The binder covers a patch of its target, a YdhG-like domain-containing protein from Bacillota, where several strands meet the surrounding loops and helices. Aromatic and methionine side chains make one part of this surface oily, while lysines and an arginine put positive charge along its edges.

The target's sequence: MAFASIDDYINSLDENRKSCIYEFVAFMKTEFPKITPKICFAMPMWWVGVKMYDGYVGISAAKKHYSIHLHSEDYLSNLKNVLPKCNFGKRCINIEYGDEQTVSVVKQFVKDYFNSIL

The starting design, a helical minibinder of 88 residues: MDYKFAGQQLLEAARILAEIPDPKEREKHRKGVVDLAIDRIANALESGLDLDGAQEYLLERIDEISDEAQGEELAKEVIERYRRRVNQ

Modelled complex:
Amino acid sequence: MAFASIDDYINSLDENRKSCIYEFVAFMKTEFPKITPKICFAMPMWWVGVKMYDGYVGISAAKKHYSIHLHSEDYLSNLKNVLPKCNFGKRCINIEYGDEQTVSVVKQFVKDYFNSIL
Amino acid sequence: MDYKFAGQQLLEAARILAEIPDPKEREKHRKGVVDLAIDRIANALESGLDLDGAQEYLLERIDEISDEAQGEELAKEVIERYRRRVNQ
Repeated sequence: MAFASIDDYINSLDENRKSCIYEFVAFMKTEFPKITPKICFAMPMWWVGVKMYDGYVGISAAKKHYSIHLHSEDYLSNLKNVLPKCNFGKRCINIEYGDEQTVSVVKQFVKDYFNSIL
Repeated sequence: MDYKFAGQQLLEAARILAEIPDPKEREKHRKGVVDLAIDRIANALESGLDLDGAQEYLLERIDEISDEAQGEELAKEVIERYRRRVNQ
């Protein structure tokens, strides 16, 4: 069940989850307008190059949290140092819906990461 | 339990890696692609995921992957790492 577009992905979510995802998509459009996101791994992804493994940021909604995925292990390690109480996957940080302070920090790291490799 | 979603993540990871023509370059990126697949599966699904079903889903579609042996190895690695994560 692959989504045909970013809009289709967002529209598949309930209103609580939709607003968090939409806000991040708007942030990425503002900061990196030349990168058109695409659906990969059933979620919106922004690629710095032609292939996802050249570097990426992704966002995905789960039931009780959403996740921001970063290709860079170094940037995730730095995030863990700043946000040690947050839950992390292998290449993502899990953010509770409504936790605006956490996402604000993560947005800054996403900016720094993409600016370092674009 | 939605093993179909997990199988789809396995399939997408396998396709990405099989499309890298140089085996050494493919191995260089394998960990990152597998990490992402695991994160997507773990974050999207509750405990009790039918990993045998997810593996079967991939194997039923293995001919869609240009390197079938790579796809089988990928499925084993993701399943093993996911089981290890659940047991922590």

All structures and outcomes here are model predictions rather than laboratory measurements.

At the outset, the binder's first helix lies against the target's Phe41, Met52 and Tyr53. Its second helix crosses the strands and meets the target loop containing Gly89, Lys90 and Arg91. Each round edits the best binder so far, called the reference, and the edits carry forward only if the result ranks higher.

## Round 1: Two sites on helix 2

What happens with G32W/D39T? The design ranks far lower than the start. The binder's Gly32 only grazes the target, whereas tryptophan reaches target Met52, Tyr53, Tyr56 and Arg91 and hydrogen-bonds to His71. Meanwhile, binder Ile16 loses its own contact with Met52 and Tyr53, and Thr39 gives up aspartate's hydrogen bonds to the backbone of target Lys90 and Arg91. The big ring may gain its contacts at a neighbour's expense, though either edit could explain the drop.

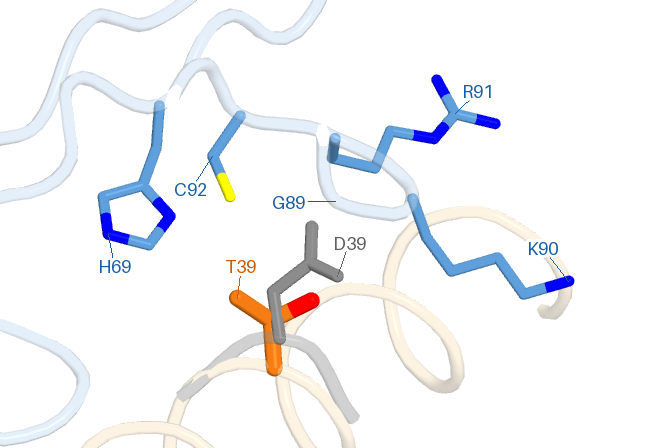
D39T is shown with the old side chain in gray, the new one in orange, and target His69, Gly89, Lys90, Arg91 and Cys92 in blue. Each close-up shows one of several predicted models, with close polar atoms joined by dashes; the discussion ignores those that don't recur across predictions.

## Round 2: Trading polarity

Does E12L/V33T help? By the model, this variant is far less likely to bind, and it has no reliable placement on the target. In the reference, binder Glu12 hydrogen-bonds to the backbone of target Phe41, which a leucine side chain cannot do. Binder Val33 sits at the fringe of target Phe41 and Met52, an oily setting that may suit threonine less well.

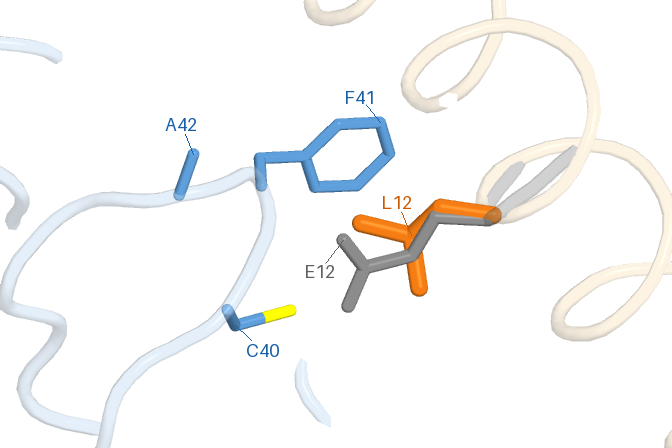
E12L is overlaid on the reference pose beside target Cys40, Phe41 and Ala42.

## Round 3: Leucines for charges

How does K31L/D39L fare? It ranks far lower. The binder's Lys31 forms a salt bridge with target Glu73, and leucine there finds no lasting partner. Binder Leu39 rests against target His69, Arg91 and Cys92, but cannot make aspartate's backbone hydrogen bonds. Simply filling space seems a poor substitute for these polar pairings.

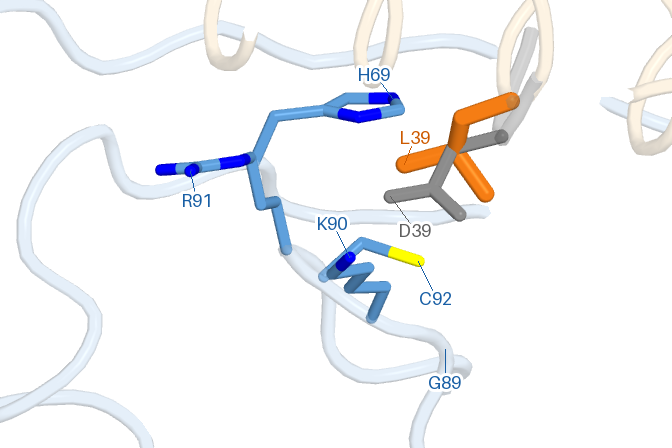
D39L appears with target His69, Gly89, Lys90, Arg91 and Cys92.

## Round 4: Shorter side chains

What does R40V/E46D do? The model finds it far more likely to bind, and it becomes the reference. Binder Val40 gives up arginine's hydrogen bonds to the backbone of target Phe41 and Ala42, and binder Asp46 hardly reaches target Lys63, the glutamate's salt-bridge partner.

Those local losses do not explain the gain. Elsewhere, however, Leu51 and Asp52 on the binder's third helix now engage target Lys90, the latter through a salt bridge, and binder Arg81 no longer holds its positive charge near that lysine. A better seating against this loop may be the benefit, but neither edit can be credited alone.

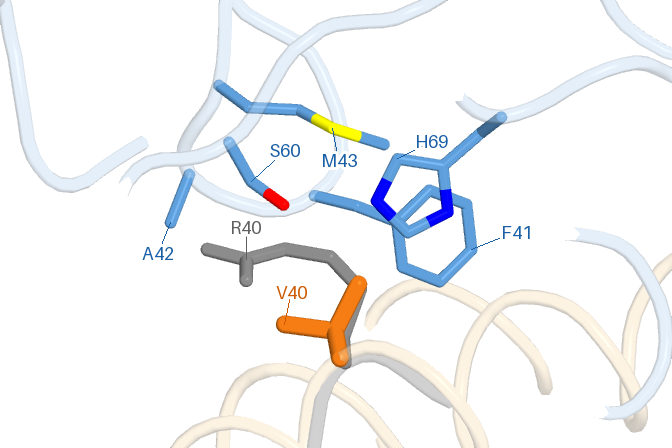
R40V is seen among target Phe41, Ala42, Met43, Ser60 and His69.

## Round 5: Serine and alanine

Is N43S/L51A an improvement? The variant falls far below the new reference in rank, and the model cannot place it with confidence. Before the edits, binder Asn43 hydrogen-bonds to target His65 and Ser67, while binder Leu51 leans on target Gly89 and Lys90. Both replacements are shorter and may fail to reach those partners.

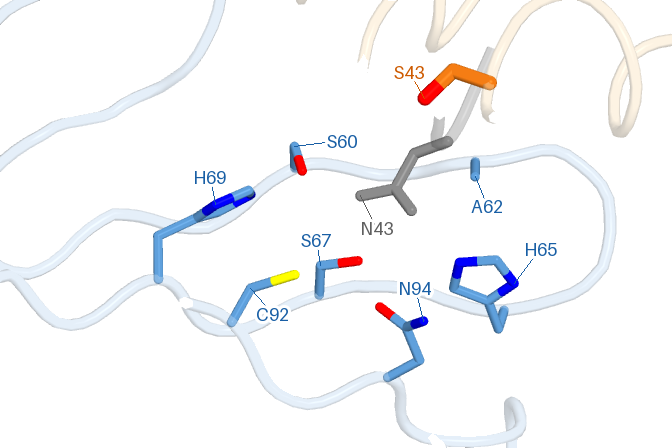
N43S is laid onto the reference pose near target His65, Ser67, His69 and Asn94.

## Round 6: Arginines on helix 1

What comes of F5R/E12R? Binding becomes far less likely, by the model, and no dependable complex emerges. The binder loses an aromatic ring at position 5, along with the Glu12 carboxylate that bonds to the backbone of target Phe41. Arginine's side chain donates hydrogen bonds where glutamate's accepts them, so it probably cannot take over that job.

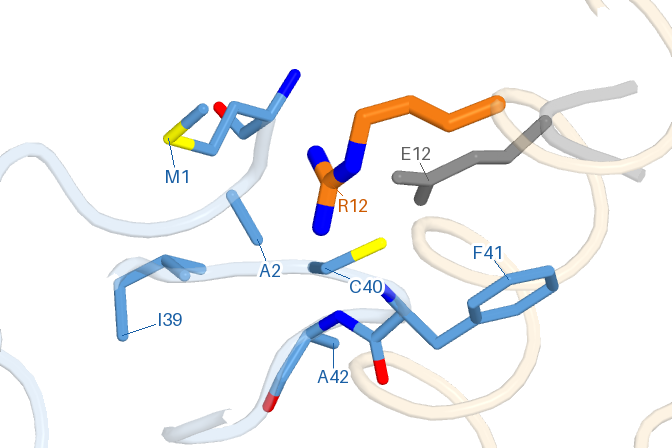
E12R is superimposed on the reference pose, with target Met1, Cys40, Phe41 and Ala42 nearby.

## Round 7: Methionine and phenylalanine

Where does E19M/L36F land? It ranks far lower, with its position on the target uncertain. Binder Glu19 only skims target Lys51, but binder Leu36 nestles among target Phe41, Met45, Tyr56 and His69. Phenylalanine keeps the hydrophobic character, so if that edit is responsible, the trouble is probably size or shape.

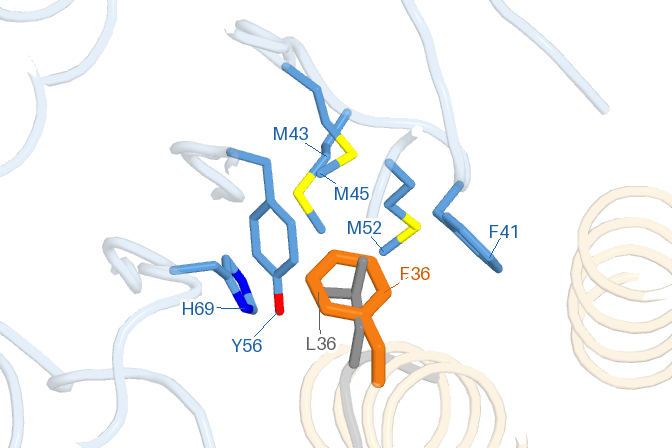
L36F is drawn with target Phe41, Met43, Met45, Met52, Tyr56 and His69.

## Round 8: Replacing two acids

How does the model respond to E12M/D35Y? It judges the design far less likely to bind. Binder Met12 still touches target Phe41, but without the hydrogen bond. Binder Tyr35 lies against target Lys90 and lacks aspartate's salt bridge to Arg91, and the bridge from binder Lys31 to target Glu73 also disappears. Both positions keep contact, which suggests that the missing polar interactions matter.

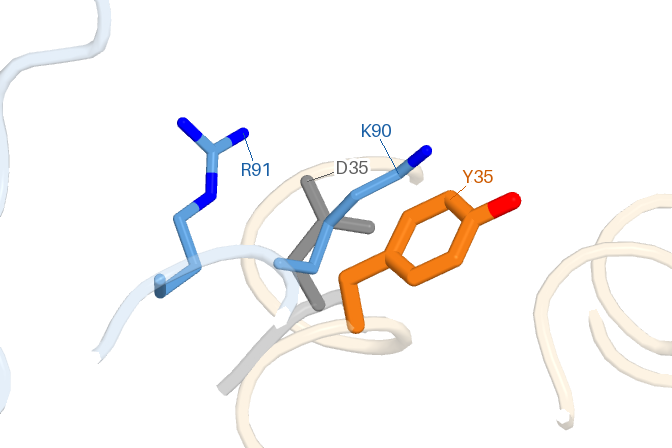
D35Y is shown next to target Lys90 and Arg91.

## Round 9: Proline and a longer acid

What is the effect of G32P/D39E? The variant ranks far lower, and no convincing arrangement is found. In the reference, binder Asp39 hydrogen-bonds to the backbone of target Lys90, Arg91 and Cys92. Glutamate keeps the charge but may overshoot that loop. Proline in place of the binder's lightly engaged Gly32 could also distort helix 2.

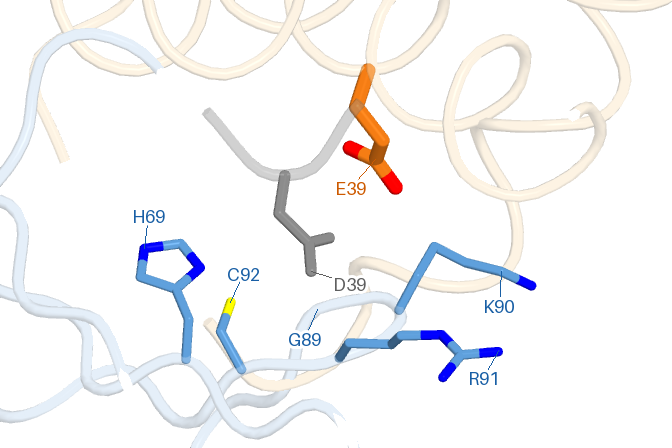
D39E is placed on the reference pose beside target His69, Gly89, Lys90, Arg91 and Cys92.

## Round 10: Threonine and glutamine

Does I20T/L36Q change the picture? The model rates it far less likely to bind and leaves its placement unresolved. In the reference, Ile20 in a binder loop rests on target Tyr53, and binder Leu36 fills the space by target Phe41 and Tyr56. Polar groups in such places would probably shed water without finding good partners in return.

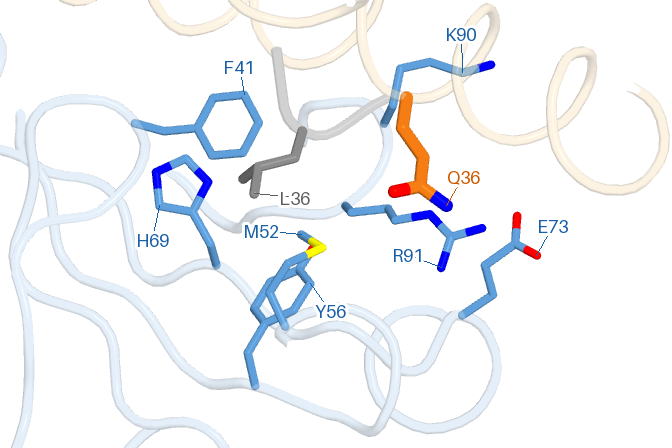
L36Q is overlaid on the reference pose near target Phe41, Met52, Tyr56 and His69.

## Round 11: Valine and an amide

What about I38V/D52Q? This design ranks lower. Binder Ile38 just brushes target Lys90, and valine makes no consistent contact. Neutral Gln52 on the binder gives up aspartate's salt bridge to the same lysine, and binder Leu51 loses touch with it too. A looser hold around Lys90 is a plausible cause.

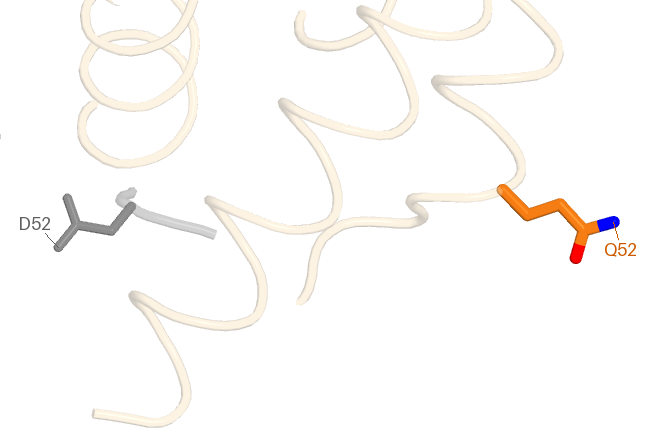
D52Q is shown with the old binder laid onto the new pose and no target residue near enough to draw.

## Round 12: Helices 1 and 3

How does I16T/Q55Y compare with the reference? It is far less likely to bind, by the model. Binder Ile16 spans target Phe41, Met52 and Tyr53, while threonine holds none of them, and binder Ile20 shifts from target Tyr53 to Lys51. The binder's new Tyr55 does settle against target Lys90, but that apparently cannot make up for the disturbed hydrophobic patch.

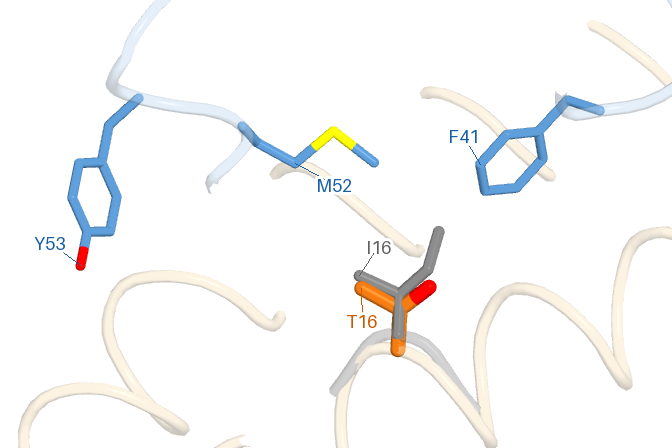
I16T appears alongside target Phe41, Met52 and Tyr53.

## Round 13: Revisiting position 46

What follows from E12A/D46E? The design ranks far lower, and its pose is too uncertain to read. Alanine removes the binder's side-chain hydrogen bond to target Phe41, while the other edit restores the original glutamate near target Lys63. Since the starting binder docks with Glu46, suspicion falls mainly on Ala12, though the reversal may contribute.

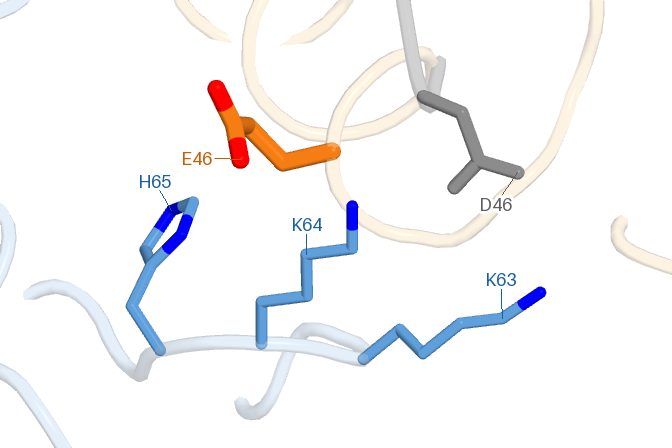
D46E is set on the reference pose with target Lys63, Lys64 and His65.

## Round 14: Arginines on helices 2 and 3

Where does V40R/L51R land? It ranks higher and takes over as the reference, retaining Asp46. Where valine makes only glancing contact, the binder's restored Arg40 hydrogen-bonds to the backbone of target Phe41 and Ala42 and lies along Met43 and Ser60. Binder Arg51 keeps leucine's contacts with target Gly89 and Lys90, although binder Phe5 leaves target Ala42.

The recovered bonds may help. Still, arginine leaves position 40 in one improved design and returns in another, each time with a second edit, so its own contribution is unresolved.

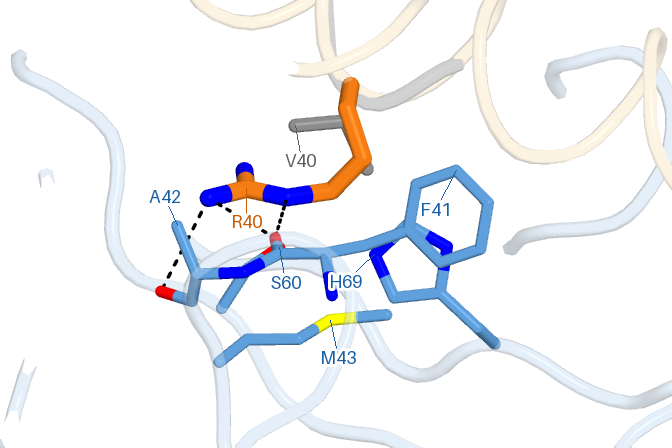
V40R is shown among target Phe41, Ala42, Met43, Ser60 and His69.

## Round 15: Methionine and proline

Does A37M/D52P add anything? By the model, it makes binding far less likely. Binder Met37 remains as marginal to target Phe41 as alanine is. Binder Pro52 removes the salt bridge to target Lys90, and the neighbouring Arg51 parts from target Gly89. Losing the acid would fit round 11, and proline may also disturb helix 3.

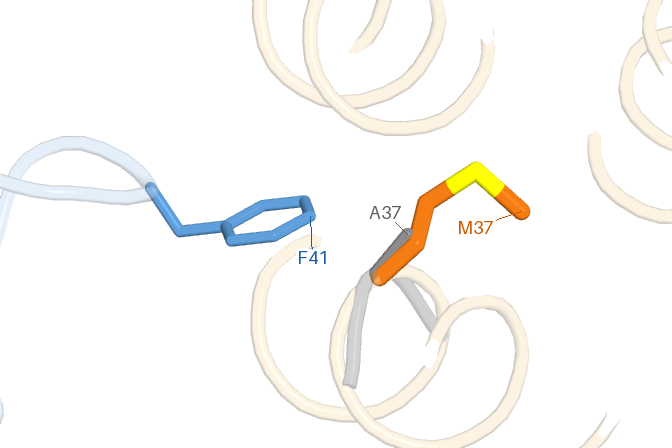
A37M is drawn beside target Phe41.

## Round 16: Arginine and tyrosine

How does I20R/D35Y turn out? It ranks lower than the reference. Binder Arg20 preserves isoleucine's contact with target Tyr53 and adds a hydrogen bond, while binder Tyr35 lies against target Lys90 and Arg91. Yet, as in round 8, the salt bridges to target Arg91 and Glu73 both vanish. The new contacts seem not to repay the loss of that charge network.

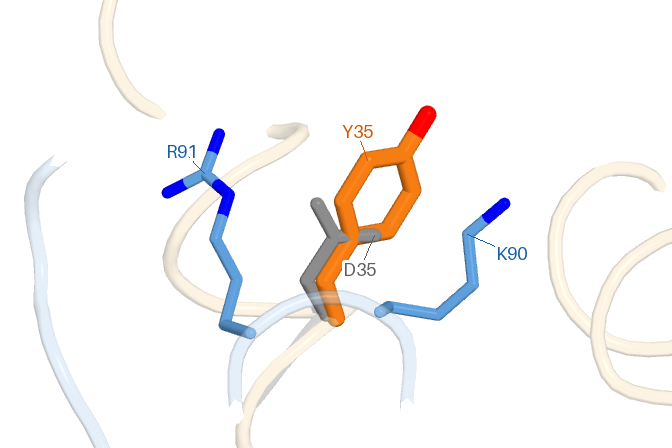
D35Y is seen with target Lys90 and Arg91.

## Round 17: The aspartates of helix 2

What happens with D35V/D39R? The model considers this design far less likely to bind. Binder Val35 still touches target Lys90 and Arg91 but cannot form a salt bridge, and the pairing of binder Lys31 with target Glu73 goes again. Binder Arg39 meets target His69 and Cys92 without aspartate's backbone bonds. A positive charge in place of acids probably suits this basic loop poorly.

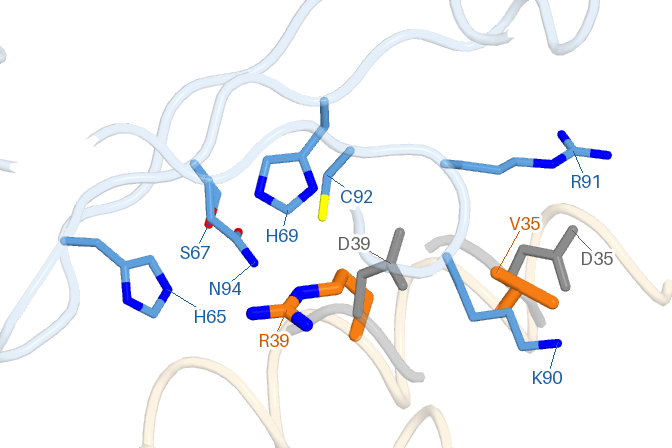
D39R and D35V appear with target His65, Ser67, His69, Lys90, Arg91, Cys92 and Asn94.

## Round 18: Small hydrophobic residues

Is L36A/R51V a step forward? It ranks far lower, and the model settles on no trustworthy pose. In the reference, binder Leu36 touches target Phe41, Met43, Met45, Tyr56 and His69, so alanine would probably leave a hollow. Valine may also fall short of target Gly89 and Lys90, which binder Arg51 reaches.

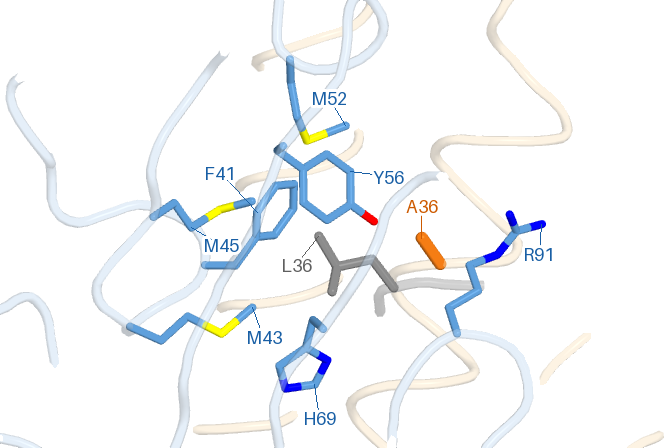
L36A is shown amid target Phe41, Met43, Met45, Tyr56 and His69.

## What this target wants

The best design overall comes from round 14. It differs from the start only by E46D/L51R, ranks far higher, and has a confidently predicted interface, in which binder Asp46 forms a salt bridge with target Lys63.

Its sequence: MDYKFAGQQLLEAARILAEIPDPKEREKHRKGVVDLAIDRIANALDSGLDRDGAQEYLLERIDEISDEAQGEELAKEVIERYRRRVNQ

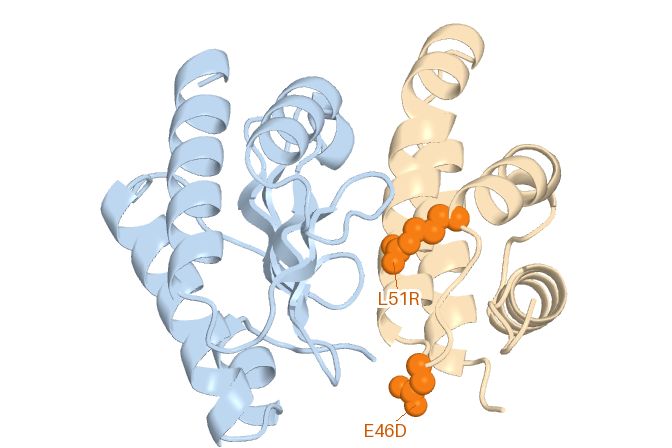
The whole final complex has the target in pale blue, the binder in pale orange, and the side chains changed by E46D/L51R as orange spheres.

Because the edits come in pairs, lessons about single positions are inferences. On the oily patch, the predictions favor medium-sized aliphatic side chains: binder Ile16 against target Phe41, Met52 and Tyr53, and binder Leu36 between target Phe41, Tyr56 and His69. Designs with a larger, smaller or more polar residue at position 36 all rank far lower.

Around the target's Lys90 and Arg91, they favor aspartates. The binder's Asp39 bonds to the loop backbone, its Asp35 pairs with Arg91 beside the bridge from binder Lys31 to target Glu73, and its Asp52 pairs with Lys90. Binder position 51 reaches this loop with either leucine or arginine.

The preferred design also bonds to the backbone of target Phe41 through binder Glu12 and Arg40, although valine is tolerated at 40. Binder Asn43 and Asp46 supply polar partners for target Ser67 and Lys63. The predictions argue against replacing the binder's acids at 12, 35, 39 and 52, putting proline into its contacting helices, or adding bulk at the cost of existing hydrogen bonds and salt bridges.